Scientist: The target is a bacterial DUF3368 domain-containing protein: MIISNATPLIAFAKINQLSLLRQIVGELTIPDAVAKEISDYTHNKTGFIDLEQETWINRQAITAKEQLALLLPSLDRGEAEVITLALEEKAKLVLIDELTGRKVAESLNLNVFGSVGILIKAKQLGEIEEVKPFLDAMLKQGIYFSQRFIDAVIQLMGEA

The starting design is a 63-residue minibinder: SEREREIAMTEHFIEELEALHRFMMIFLAELKSGKQRKGTREFIERLEGKIAEVKAYLARLKQ

Co-folded model of the target and the binder:
Amino acid sequence: MIISNATPLIAFAKINQLSLLRQIVGELTIPDAVAKEISDYTHNKTGFIDLEQETWINRQAITAKEQLALLLPSLDRGEAEVITLALEEKAKLVLIDELTGRKVAESLNLNVFGSVGILIKAKQLGEIEEVKPFLDAMLKQGIYFSQRFIDAVIQLMGEA
Amino acid sequence: SEREREIAMTEHFIEELEALHRFMMIFLAELKSGKQRKGTREFIERLEGKIAEVKAYLARLKQ
């Protein structure tokens, strides 16, 4: 089971690459707070995700309300529900781009991929030839990574 | 101040690289746990080299 925050889904949707994300991960599970963020965030059309049509994205509510309450002081609700659900289900992998959420998940022994990691895996699997065009598209759509980090990734991948 | 912004930007870049390093370790573990064809073995060796590069770069940035 792979549980995702909203930001990686929106990042791939904004560059019209939800099919690539599906191809790399197969299926995703999202908690209710993430489903709400996706519905609210895509209201202005760029990166719209119709969750009813994306049948590979499953919704599942958290039950551990007390665990959630311990995380809310440090995290937004979407991140807190992703981590809570991952602990409940003993999920091996979560998708989180935000550095604070990633650090909390890692401190709880969860494995974390981000959008950049998915692109690197896609290149290794031969689903894309280069990561640079996708990273450039994400930056153009306002998905935040520092330019210094993007340049480092491009150089690491031999695409400079 | 501008210096404070520069320090925060550098710390953010270090955190981004740390996240990348941890991702690469997870991905390496996935590749090693699966069936290793010849092409996968070559990628594993390259990935191990890249992991070492990122680790060394992080060490220099944190001095």

What does the site look like?

Colleague: It is mostly helical, mixing hydrophobic residues such as I120, F149 and L156 with charged ones such as R102, K103, E106, K121 and R148. Loops contribute N111 through G114, and S146. The binder lays its first helix across this surface, supported by its second. Residues we mention above 90 are the target's, and the rest are the binder's. All structures and binding effects here are computed rather than measured, so they may be mistaken.

Scientist: What does F27L do in the first helix?

Colleague: Predicted binding is reduced. The ring lies against K121 and Q124, whereas leucine only grazes I120. Farther along the helix, F13 loses A152 and L17 loses F149, suggesting that the starting design relies on the ring to stay seated.

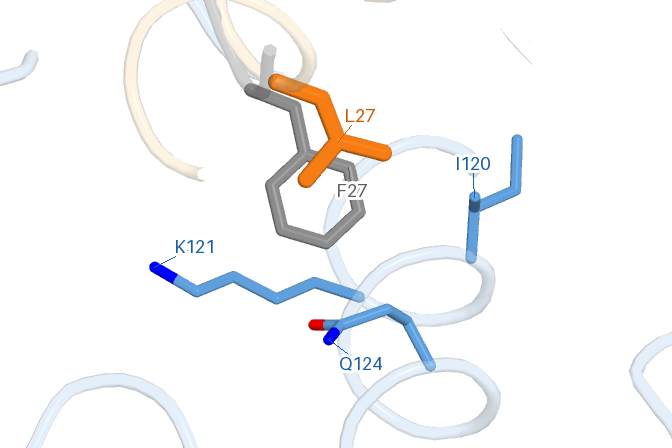
F27L, with the old side chain in gray, the new one in orange, and target residues I120, K121 and Q124 in blue. Only one of the repeated predictions is pictured each time, with dashes for its possible hydrogen bonds; the description keeps to bonds found in a majority of the models.

Scientist: And I26L, next door?

Colleague: The prediction is essentially unchanged. Both side chains rest against N111 and F113, so this loop appears to accept either branching pattern. The starting design stays.

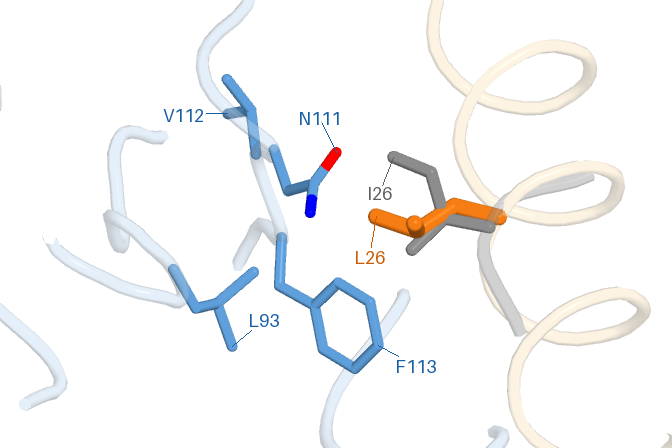
I26L with target residues L93, N111, V112 and F113.

Scientist: How does E16D fare, earlier in that helix?

Colleague: It comes out behind in the prediction. Glutamate touches L99 and F149 and hydrogen-bonds to both the side chain and backbone of S146. Aspartate keeps F149 and finds a salt bridge to R102, but loses the S146 bonds, probably because it is shorter. E15 picks up L99, while H12 loses Y144 and F13 loses A152.

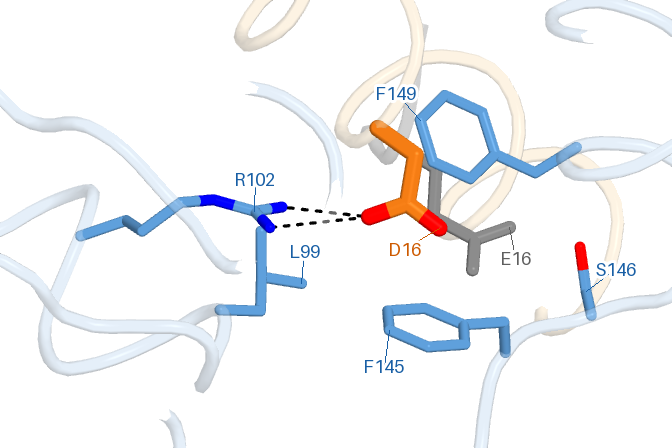
E16D with target residues L99, R102, S146 and F149.

Scientist: What about E16M?

Colleague: That design is a far poorer predicted binder. It has no reliable placement on the target, so its contacts cannot be read. Methionine lacks the carboxylate that bonds to S146, a plausible cause. E16 stays.

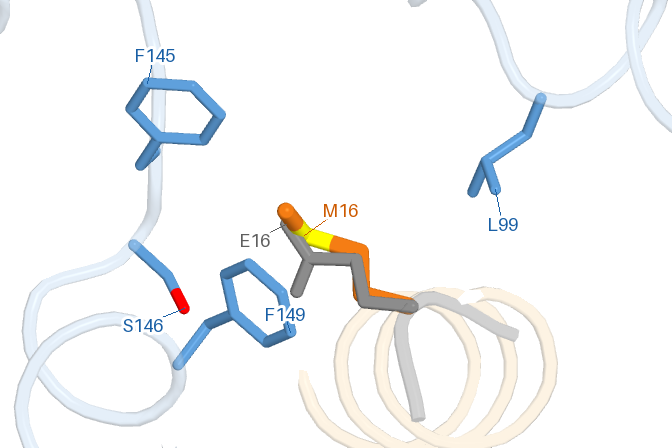
E16M with target residues L99, F145, S146 and F149.

Scientist: What happens with F23D, also in the first helix?

Colleague: Predicted binding is greatly improved, making this the best design so far. Phenylalanine sits against F113, G117 and I120. Aspartate keeps the first two, adds a salt bridge to R102 and hydrogen-bonds to the backbone of G114. It seems to satisfy polar groups that a ring cannot. Nearby, L20 gains I120, I26 gains V112 and F27 gains F113. D23 is carried forward.

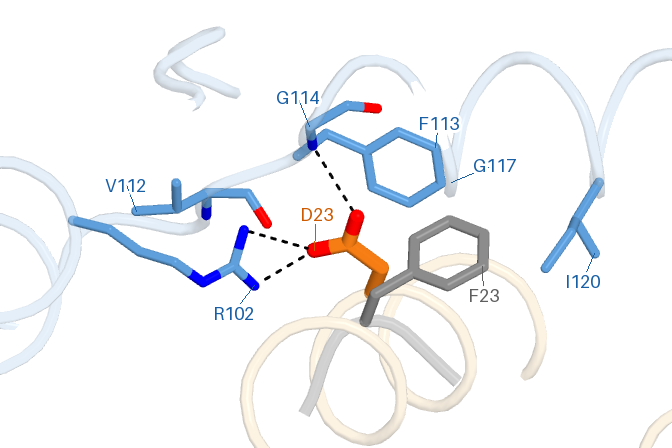
F23D with target residues R102, F113, G114, G117 and I120.

Scientist: With D23 in place, what does F27L do?

Colleague: Now predicted binding is about the same. Leucine keeps F113 and K121 but gives up Q124 and L125, and the new contacts of L20 and I26 disappear. Perhaps D23 anchors the helix well enough that the ring matters less. F27 is retained.

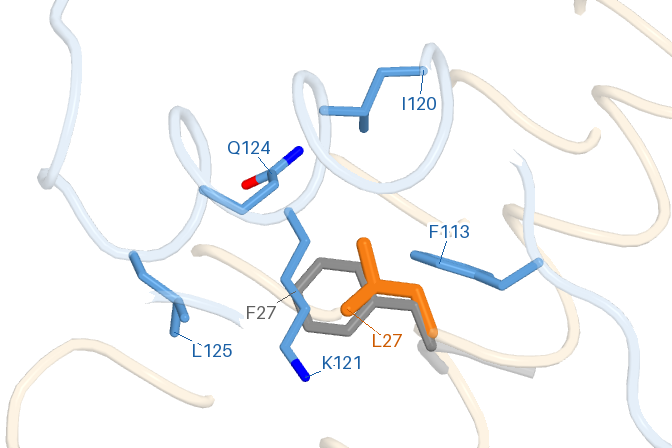
F27L with target residues F113, K121, Q124 and L125.

Scientist: And M9K, near the start of the first helix?

Colleague: This design is predicted to bind more tightly and becomes the best design so far. Methionine has no steady contact and lysine only brushes R148, so direct contacts do not explain the gain. Elsewhere, T10 gains a hydrogen bond to R148, L20 reaches V116 and M24 trades L156 for G117, while D23 loses G117 and I26 loses V112. The helix may settle differently. K9 is carried forward with D23.

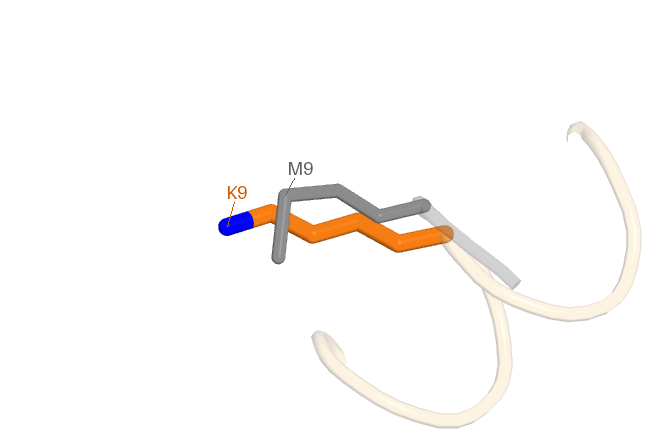
M9K, with no target residue close enough to be drawn.

Scientist: What about E6H, a turn earlier?

Colleague: It comes out level in the prediction. Glutamate only skims R148 and histidine has no lasting contact, so there is apparently little to lose.

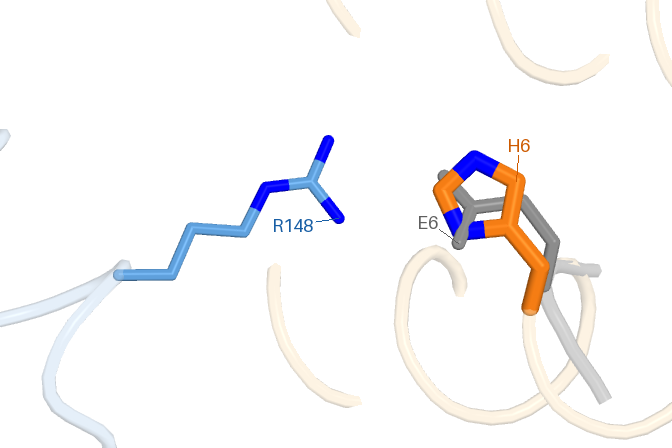
E6H with target residue R148.

Scientist: How does I26L fare on the best design so far?

Colleague: Predicted binding is again unchanged. Leucine meets N111 and F113 just as isoleucine does, and I26 stays.

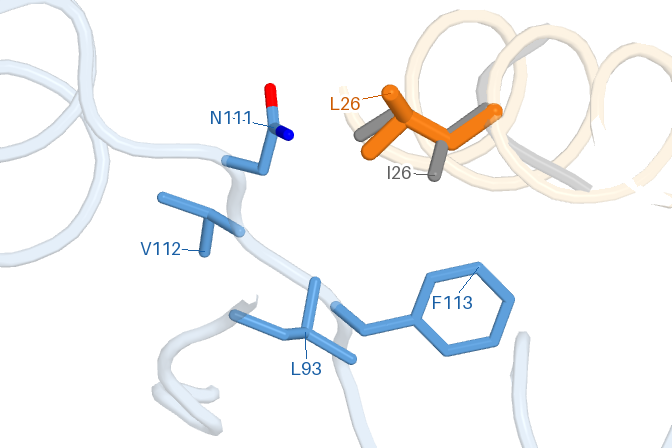
I26L with target residues L93, N111, V112 and F113.

Scientist: What does Q36N do in the second helix?

Colleague: The design is about as likely to bind, by the model. Glutamine leans on L125, while the shorter asparagine scarcely reaches Q124 and L125. That contact seems to contribute little, and the change is not kept.

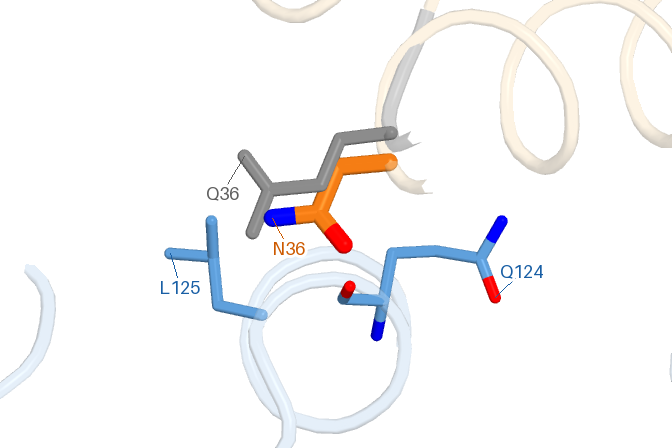
Q36N with target residues Q124 and L125.

Scientist: Back in the first helix, what about E6M?

Colleague: It makes no real difference to predicted binding. Like histidine, methionine gives up the faint R148 contact and finds no steady partner. E6 stays.

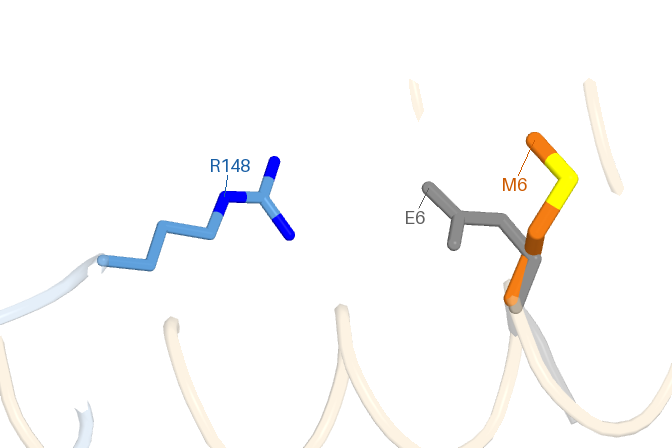
E6M with target residue R148.

Scientist: And L17F, in the middle of that helix?

Colleague: It is neither ahead nor behind in the prediction. The larger ring keeps leucine's contact with F149 and adds A152, but T10 loses its bond to R148 and L47 loses L156. These effects may offset each other, and L17 remains.

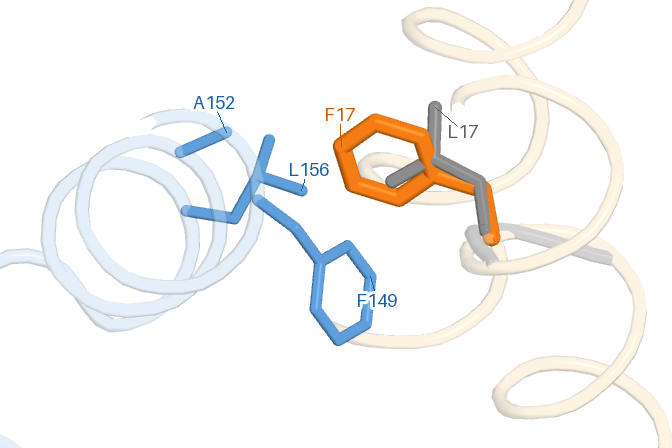
L17F with target residues F149, A152 and L156.

Scientist: How about R46Q, in the second helix?

Colleague: Predicted binding holds steady. Arginine hydrogen-bonds to the backbone of L156, which glutamine only grazes. The bond looks dispensable, perhaps because water can replace it. R46 stays.

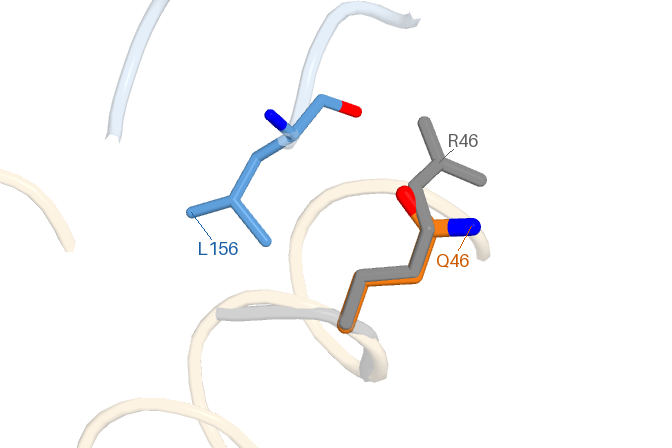
R46Q with target residue L156.

Scientist: What does D23E do?

Colleague: It gives a comparable predicted binder. Glutamate keeps the R102 salt bridge, the G114 backbone bond and the F113 contact, suggesting that the carboxylate matters more than its exact reach. Around it, H12 gains L99 and R22 moves clear of the like-charged R102, while A19 loses its backbone bond to R102 and L20 loses V116. D23 is retained.

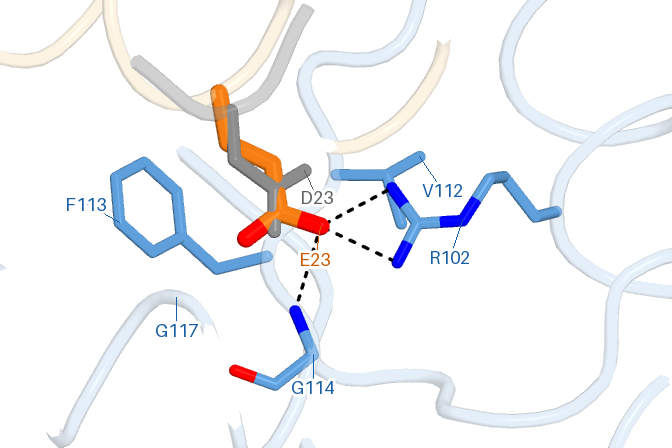
D23E with target residues R102, F113 and G114.

Scientist: And F27L, with both K9 and D23 present?

Colleague: Predicted binding is about unchanged. Leucine holds F113 and K121 but not Q124 or L125, and the backbone of G39 loses its hydrogen bond to Q124. This fits the idea that the ring is less important once D23 is there. F27 stays.

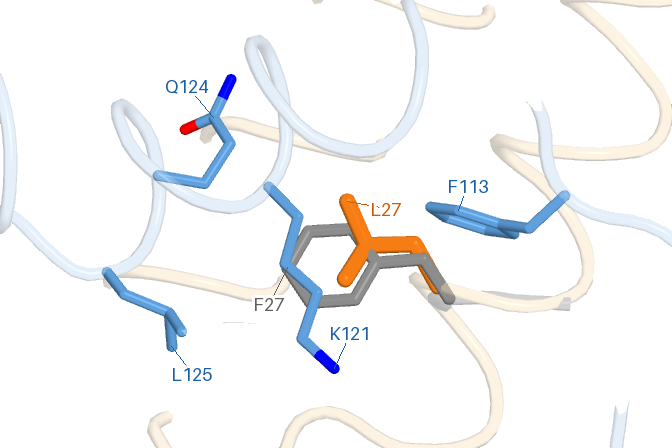
F27L with target residues F113, K121, Q124 and L125.

Scientist: What happens with T10I, early in the first helix?

Colleague: The prediction is roughly a tie, so T10 stays. Threonine's hydrogen bond to R148 gives way to nonpolar contact with the same residue, and E6 gains a salt bridge to it. One way of engaging R148 may substitute for another.

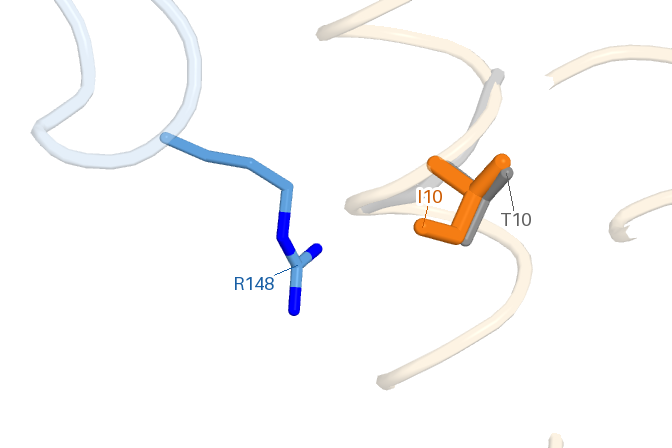
T10I with target residue R148.

Scientist: And L17M?

Colleague: By the model, it is no more or less likely to bind. Methionine lies against F149 as leucine does, so this position seems to tolerate several hydrophobic shapes. The change is not kept.

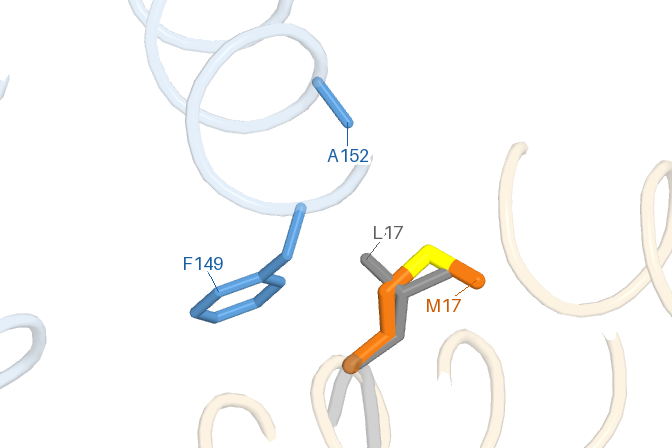
L17M with target residues F149 and A152.

Scientist: Which design is best overall?

Colleague: It is M9K+F23D, a far better predicted binder than the start, with a confidently modelled interface: SEREREIAKTEHFIEELEALHRDMMIFLAELKSGKQRKGTREFIERLEGKIAEVKAYLARLKQ

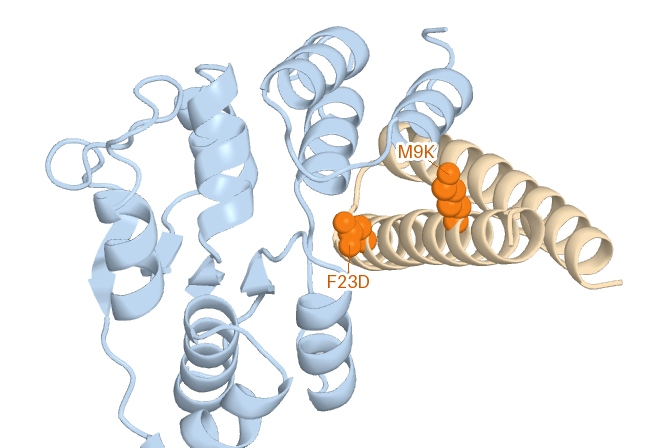
The final complex, with the target in pale blue, the binder in pale orange and the side chains changed by M9K+F23D as orange spheres.

Scientist: So what does this target want from a binder?

Colleague: The predictions favor a helix with two acidic anchors. Position 23 takes aspartate or glutamate, facing R102 and the backbone of G114. Position 16 favors glutamate, which reaches S146. Avoid shortening it to aspartate, replacing it with methionine, or leaving phenylalanine at 23.

Hydrophobic side chains fill out the modelled interface: F13, L17 and L20 around F149, M24 against I120, I26 and F27 against F113, and the second helix's F43 and L47 against L156. Positions 17 and 26 accept other hydrophobic shapes, but leucine at 27 is tolerated only in the designs carrying D23. E15, R22 and E30 pair with K103, E106 and K121, though no change tests those bridges. Lysine is favored over methionine at 9 for reasons the contacts leave unclear, while the changes at 6, 10, 36 and 46 leave predicted binding about where it is.